The target is NapD, a protein from Bacillaceae.

Target sequence: MVISSFIAEFTQKERERVRTELEEFSGVEIHKVIDNTKFILTLEKRTLDESYKTADRMSKISGLTHLCLVYTNFEDEVAGHSQAET

Starting nanobody, numbered sequentially along its chain: QVQLVESGGGLVQAGDSLRLSCAASGRTSSLKQMAWFRQAPGKEREFVAAIILSDGTTYYADSVRGRFTISKDNAKNTVNLRMNSLKSEDTAIYYCAAASFVAERYPSAAGVYGYWGQGTQVTVSS

Structure prediction before any mutation:
Amino acid sequence: MVISSFIAEFTQKERERVRTELEEFSGVEIHKVIDNTKFILTLEKRTLDESYKTADRMSKISGLTHLCLVYTNFEDEVAGHSQAET
Amino acid sequence: QVQLVESGGGLVQAGDSLRLSCAASGRTSSLKQMAWFRQAPGKEREFVAAIILSDGTTYYADSVRGRFTISKDNAKNTVNLRMNSLKSEDTAIYYCAAASFVAERYPSAAGVYGYWGQGTQVTVSS
Repeated sequence: MVISSFIAEFTQKERERVRTELEEFSGVEIHKVIDNTKFILTLEKRTLDESYKTADRMSKISGLTHLCLVYTNFEDEVAGHSQAET
Repeated sequence: QVQLVESGGGLVQAGDSLRLSCAASGRTSSLKQMAWFRQAPGKEREFVAAIILSDGTTYYADSVRGRFTISKDNAKNTVNLRMNSLKSEDTAIYYCAAASFVAERYPSAAGVYGYWGQGTQVTVSS
């Protein structure tokens, strides 16, 4: 099983709509709300491909302003060895 | 709903420069992160470079750092790869890829990118 964590951002007025739509995705669990503008959530799927395809669909939720993949438990297999630059 | 088309590939000599372009069409406002990958015959596909579209942060494979530059052109909805000091080892099919979410810790993870072009051939003769 692949477990990935995301930060989802939204405007405060869209919070309940975004929550409802996120919770309709199989394998999504919302763990924390920050400043009424962010959810910390996990996505559990059988494969990494299913995880990323699901995240692509989640990103299209109306009212969601940002979606960021923070961690996946298969980090070493998929992260590669690139360095961050600005 | 998003289409990516690469252009600018060709045959060049070692030491030459080449500029690849990736034109995005369709619902391009949904794109958040774009990248170049390449695949040489008989080798696995490898990461080349990525860019976060919102702030222009860039990432490079160690093998191309200092020689290649990824950039975006907001007016044309394109992402470019300028390749300087080309080597025979750079010979590959180059693919443009895009994602509709940010994965700045995973710029090199091919699975992050849901949209892919058909590729453009770059051949570097020695």

All structures and binding effects here are computational predictions, not experimental measurements.

## Design 1: Phe101, Val102 and Tyr106

The binder's CDR3 loop receives histidine in place of Phe101, tyrosine in place of Val102 and glycine in place of Tyr106. Originally, Phe101 rests against target Ala55, Asp56 and Leu67, Val102 forms backbone hydrogen bonds with target Leu67 and Leu69, and Tyr106 covers a patch around target Tyr71.

Predicted binding is far weaker, so the starting design remains the baseline. No reliable complex emerges, perhaps because so much of the interface changes at once.

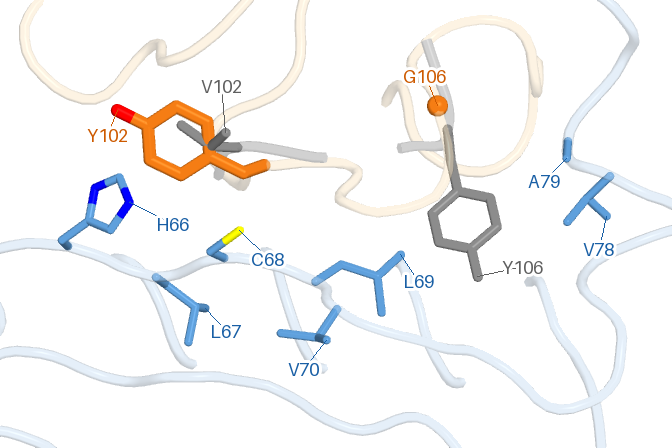
Glycine in place of Tyr106 and tyrosine in place of Val102, overlaid on the earlier pose near target His66 to Val70, with old side chains gray, new ones orange and target residues blue. These views use one predicted model apiece and draw its polar contacts as dashes; the text counts only contacts that most of the models share.

## Design 2: Arg105 and Ser108

Isoleucine goes in place of Arg105, which forms a salt bridge with target Glu75, and phenylalanine in place of Ser108, which hydrogen-bonds to the target backbone at Ala79 and Gly80.

The calculation strongly disfavors the pair, and neither is kept. The binder's placement becomes uncertain, possibly because hydrophobic side chains cannot replace those polar contacts.

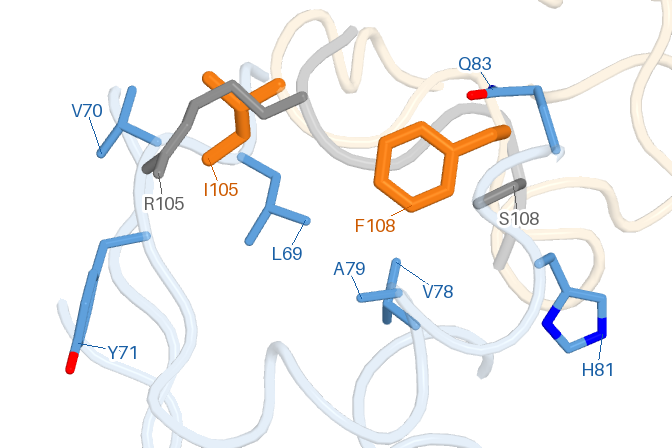
Isoleucine in place of Arg105 and phenylalanine in place of Ser108, near target Val70 and Ala79.

## Design 3: Pro107 and Gly111

This design has arginine in place of Pro107 and serine in place of Gly111. The old residues only graze target Ser82 and Tyr52, respectively.

Predicted binding is essentially unchanged, and the baseline stays. Arg107 hydrogen-bonds to the target's Ser82 backbone and Ser111 meets its Tyr52, but gains and losses elsewhere may even things out.

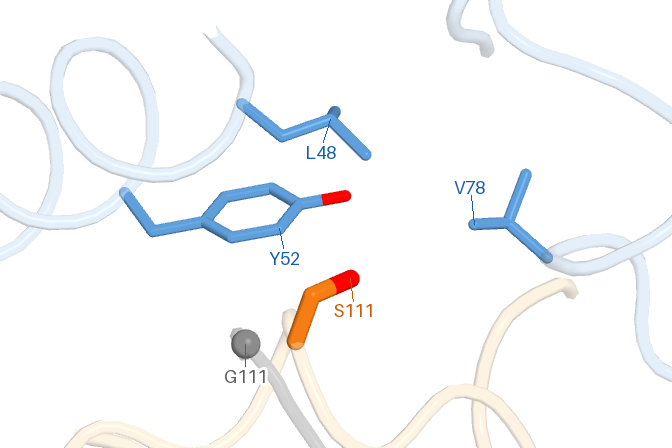
Serine in place of Gly111, near target Tyr52.

## Design 4: Ser100 and Tyr106

Threonine goes in place of Ser100, which hydrogen-bonds to target Asp56 and Ser59, and aspartate in place of Tyr106, which lies across target Leu69, Tyr71, Thr72, Glu75 and Val78.

This is a better predicted binder and becomes the baseline. Thr100 keeps those hydrogen bonds, Asp106 makes little contact, and the binder shifts, bringing Phe101 against target Tyr52. Threonine's branched side chain may steady the loop, though the two edits cannot be judged separately.

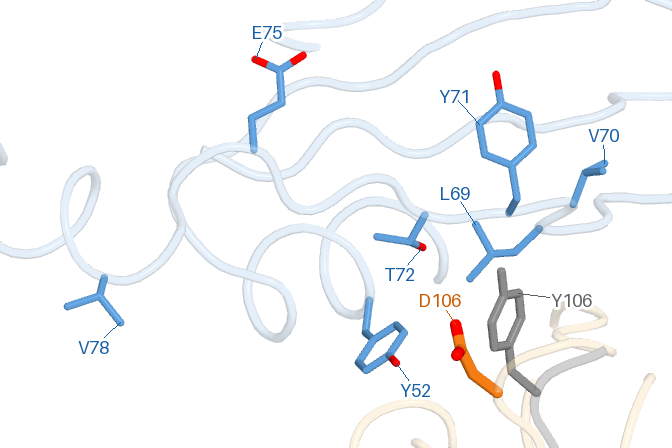
Aspartate in place of Tyr106, near target Leu69, Tyr71 and Thr72.

## Design 5: Val112 and Tyr115

The edits are isoleucine in place of Val112, which leans on target Tyr52, and histidine in place of Tyr115, which brushes target Lys60.

The modelled interaction gets weaker, so both are dropped. Ile112 still meets target Tyr52, while His115 has no stable partner. These small differences do not clearly explain the loss.

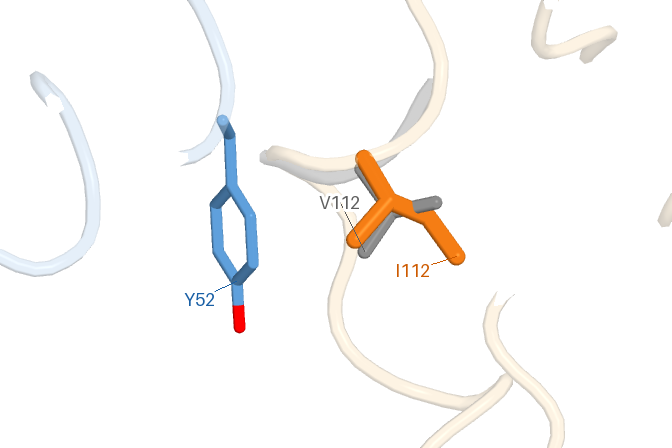
Isoleucine in place of Val112, beside target Tyr52.

## Design 6: Arg105 and Asp106

Asparagine goes in place of Arg105, which now contacts the target's Tyr71 and Val70 backbone, and tyrosine in place of the loosely engaged Asp106.

The calculation has no real preference, leaving the baseline unchanged. In a shifted pose, Asn105 keeps the hydrogen bond to target Val70, and Tyr106 regains target Leu69, Tyr71 and Thr72. Tyrosine may add little, or losing arginine may offset it.

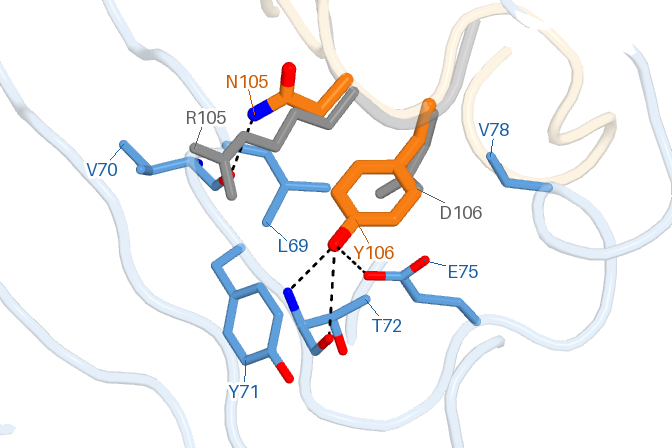
Asparagine in place of Arg105 and tyrosine in place of Asp106, near target Leu69 to Thr72, with the old binder overlaid on the new pose.

## Design 7: Glu104 and Asp106

Here leucine stands in place of Glu104 and isoleucine in place of Asp106. Both acidic residues skim the target around Leu69.

Predicted binding holds level, and the edits are set aside. The binder shifts, with Leu104 against target Cys68 and Ile106 against target Tyr52 and Leu69. Extra hydrophobic contact here seems to offer little net benefit.

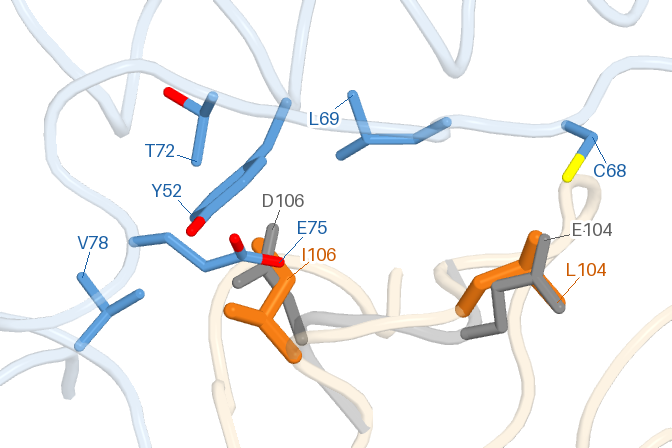
Leucine in place of Glu104 and isoleucine in place of Asp106, near target Tyr52, Cys68 and Leu69, with the old binder overlaid on the new pose.

## Design 8: Lys32, Thr100 and Val102

Leucine goes in place of Lys32 in CDR1, aspartate in place of Thr100 and isoleucine in place of Val102. Lys32 grazes target Thr65 and His66, Thr100 hydrogen-bonds to target Asp56 and Ser59, and Val102 sits against target His66 and Cys68.

The result is a much poorer predicted binder and is discarded. With no dependable pose, the cause is uncertain, but repulsion between Asp100 and target Asp56 is plausible.

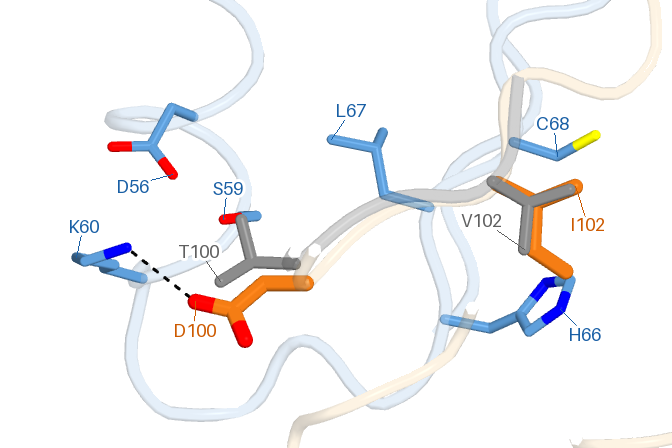
Aspartate in place of Thr100 and isoleucine in place of Val102, near target Asp56, Ser59 and Cys68.

## Design 9: Arg105, Asp106 and Ala109

This design puts alanine in place of Arg105, tyrosine in place of Asp106 and aspartate in place of Ala109. Arg105 contacts target Val70 and Tyr71, Asp106 touches little, and Ala109 rests on target Tyr52.

Predicted binding is much weaker, and the baseline stands. In the shifted complex, Ala105 loses steady contact, although Tyr106 and Asp109 hydrogen-bond to target Thr72 and Tyr52, respectively. Removing arginine or partly burying a new charge could be responsible.

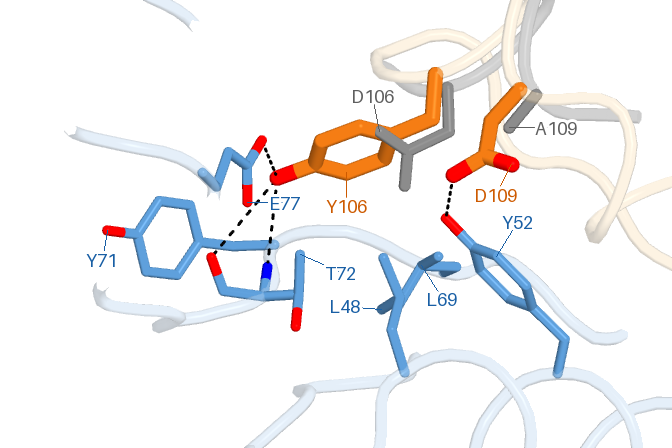
Tyrosine in place of Asp106 and aspartate in place of Ala109, near target Tyr52 and Thr72.

## Design 10: Phe101 and Gly111

Methionine goes in place of Phe101, which nestles among target Tyr52, Ala55, Asp56, Leu67 and Leu69, and proline in place of Gly111, which just reaches target Tyr52.

The design is heavily disfavored by the calculation and is dropped. No trustworthy pose is found. Methionine may fill the site less well than a flat ring, or proline may distort the loop.

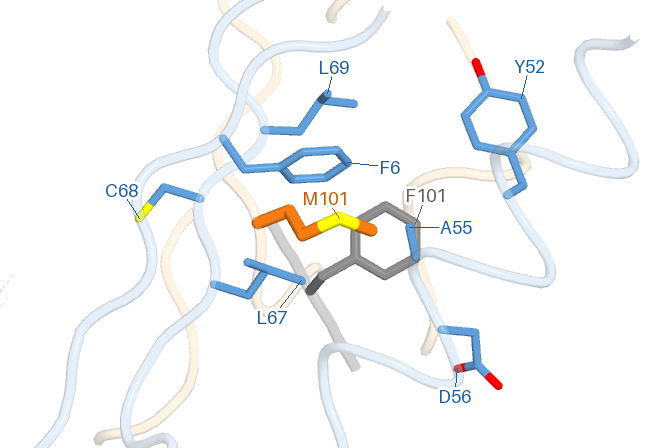
Methionine in place of Phe101, among target Tyr52, Ala55, Leu67 and Leu69.

## Design 11: Val102, Asp106 and Gly114

The edits are isoleucine in place of Val102, tyrosine in place of Asp106 and serine in place of Gly114. Val102 pairs with the target strand at Leu67 and Leu69, while the others contribute little contact.

The modelled interaction gets stronger, making this the baseline. Ile102 preserves the pairing, Tyr106 covers target Leu69, Tyr71 and Thr72, and Ser114 hydrogen-bonds to target Asp56. As the binder shifts, Lys32 also bonds to the target's Thr65 backbone. The added contacts may act together. Since isoleucine fits here, the other edits look likelier culprits in design 8.

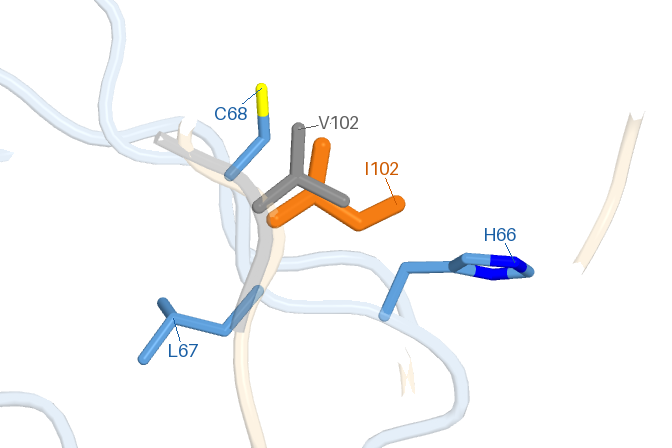
Isoleucine in place of Val102, beside target His66, Leu67 and Cys68.

## Design 12: Lys32 and Val112

Aspartate goes in place of Lys32, now bonded to target Thr65, and alanine in place of Val112, which touches target Tyr52.

This is a far poorer predicted binder, so the baseline stays. The binder cannot be placed reliably. Aspartate cannot donate lysine's hydrogen bond and alanine offers less packing surface, either of which could matter.

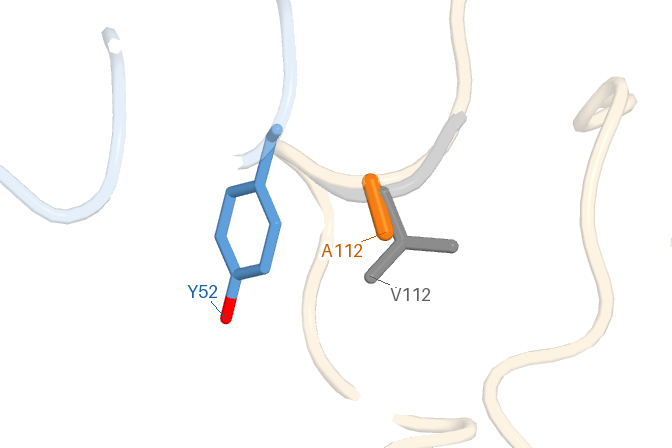
Alanine in place of Val112, overlaid on the earlier pose beside target Tyr52.

## Design 13: Arg105 and Gly111

Next come tryptophan in place of Arg105, now only brushing target Val70 and Tyr71, and lysine in place of Gly111, at the edge of target Tyr52.

Predicted binding weakens sharply, and neither edit is retained. No convincing complex forms in the model. Lightly engaged positions may still lack room for different, bulky shapes.

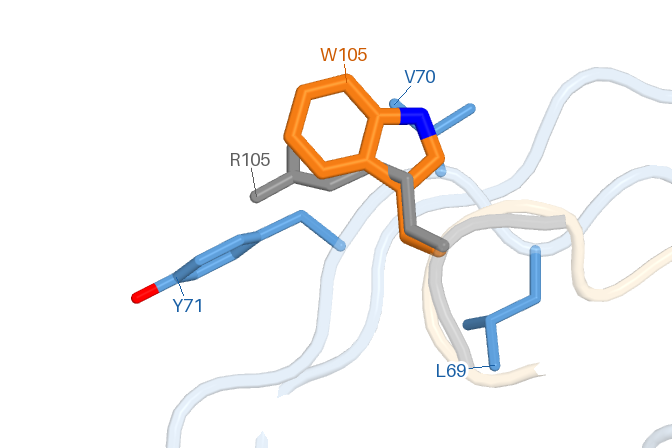
Tryptophan in place of Arg105, overlaid on the earlier pose near target Val70 and Tyr71.

## Design 14: Lys32, Thr100 and Arg105

Tyrosine goes in place of Lys32, serine in place of Thr100 and alanine in place of Arg105. On the target, the old residues respectively bond to Thr65, bond to Asp56 and Ser59, and graze Val70 and Tyr71.

The calculation strongly disfavors this combination, and the baseline holds. Yet Tyr32 and Ser100 retain those hydrogen bonds, and Ala105 still skims target Val70. The contacts leave the loss unexplained.

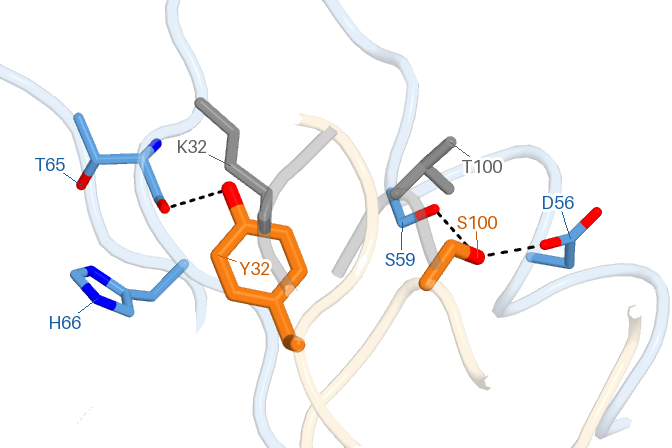
Tyrosine in place of Lys32 and serine in place of Thr100, near target Asp56, Ser59, Thr65 and His66.

## Design 15: Ser30 and Ser54

Histidine goes in place of Ser30 in CDR1, which has no stable target partner, and isoleucine in place of Ser54 in CDR2, which scarcely reaches target His66.

Predicted binding is stronger, and both edits join the baseline. The pose adjusts, with His30 against target Lys60 and Ile54 against target His66. The larger side chains probably extend the interface across gaps that serine leaves open.

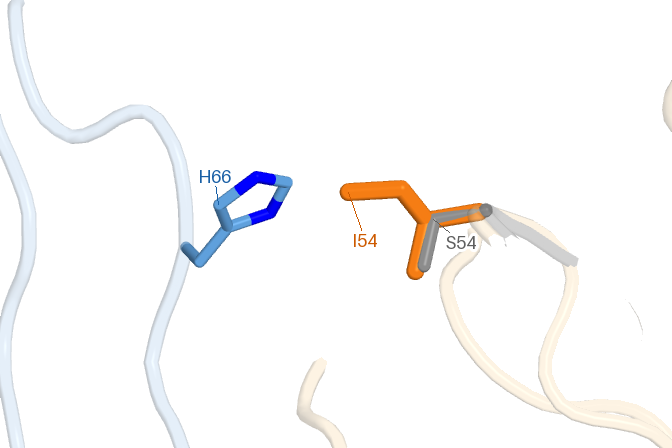
Isoleucine in place of Ser54, beside target His66, with the old binder overlaid on the new pose.

## Design 16: Ser114 and Tyr115

This design has isoleucine in place of Ser114 and phenylalanine in place of Tyr115. The old residues hydrogen-bond to target Asp56 and Lys60, respectively.

The modelled interaction gets much weaker, and the edits are rejected. Ile114 touches target Asp56 without bonding, Phe115 loses steady contact, and Tyr106 leaves target Val78. Removing both hydroxyl groups likely deprives the charged target residues of useful partners.

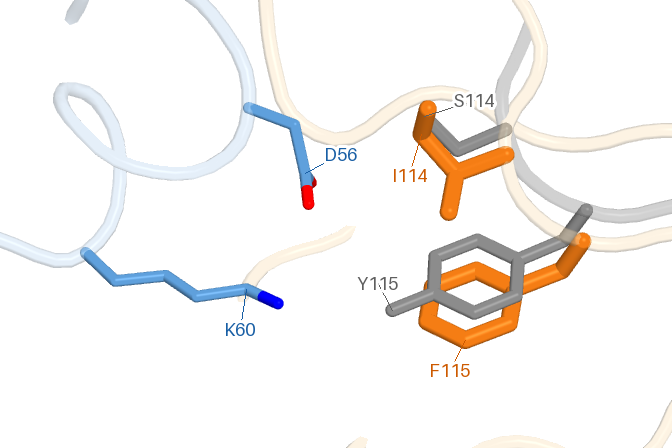
Isoleucine in place of Ser114 and phenylalanine in place of Tyr115, near target Asp56 and Lys60.

## What the predictions favor

Design 15 is the best overall, a far better predicted binder than the start, with a confidently modelled interface. It carries the new residues His30, Ile54, Thr100, Ile102 and Ser114.

Final sequence: QVQLVESGGGLVQAGDSLRLSCAASGRTSHLKQMAWFRQAPGKEREFVAAIILIDGTTYYADSVRGRFTISKDNAKNTVNLRMNSLKSEDTAIYYCAAATFIAERYPSAAGVYSYWGQGTQVTVSS

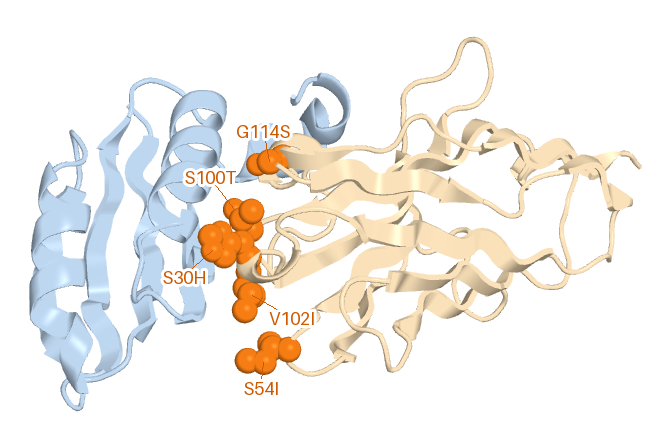
The final complex, with the target pale blue, the binder pale orange and side chains that differ from the start as orange spheres.

The predictions favor a CDR3 that bridges NapD's helix and strand. At its center, aromatic Phe101 sits between target Tyr52, Ala55, Leu67 and Leu69, while a branched hydrophobic residue at 102 pairs its backbone with the strand. Hydroxyl-bearing Thr100, Ser114 and Tyr115 suit the target's polar Asp56, Ser59 and Lys60. Around this core, Val112 meets target Tyr52, Lys32 bonds to target Thr65, and His30 and Ile54 add packing. Binder position 106 is more permissive, accepting tyrosine, aspartate or isoleucine in suitable combinations.

The calculation disfavors designs that put acidic residues at binder positions 32, 100 or 109, replace Phe101, strip the hydroxyls from 114 and 115, or exchange Arg105 for a nonpolar side chain. Because every edit comes with others, these preferences at individual positions remain inferences.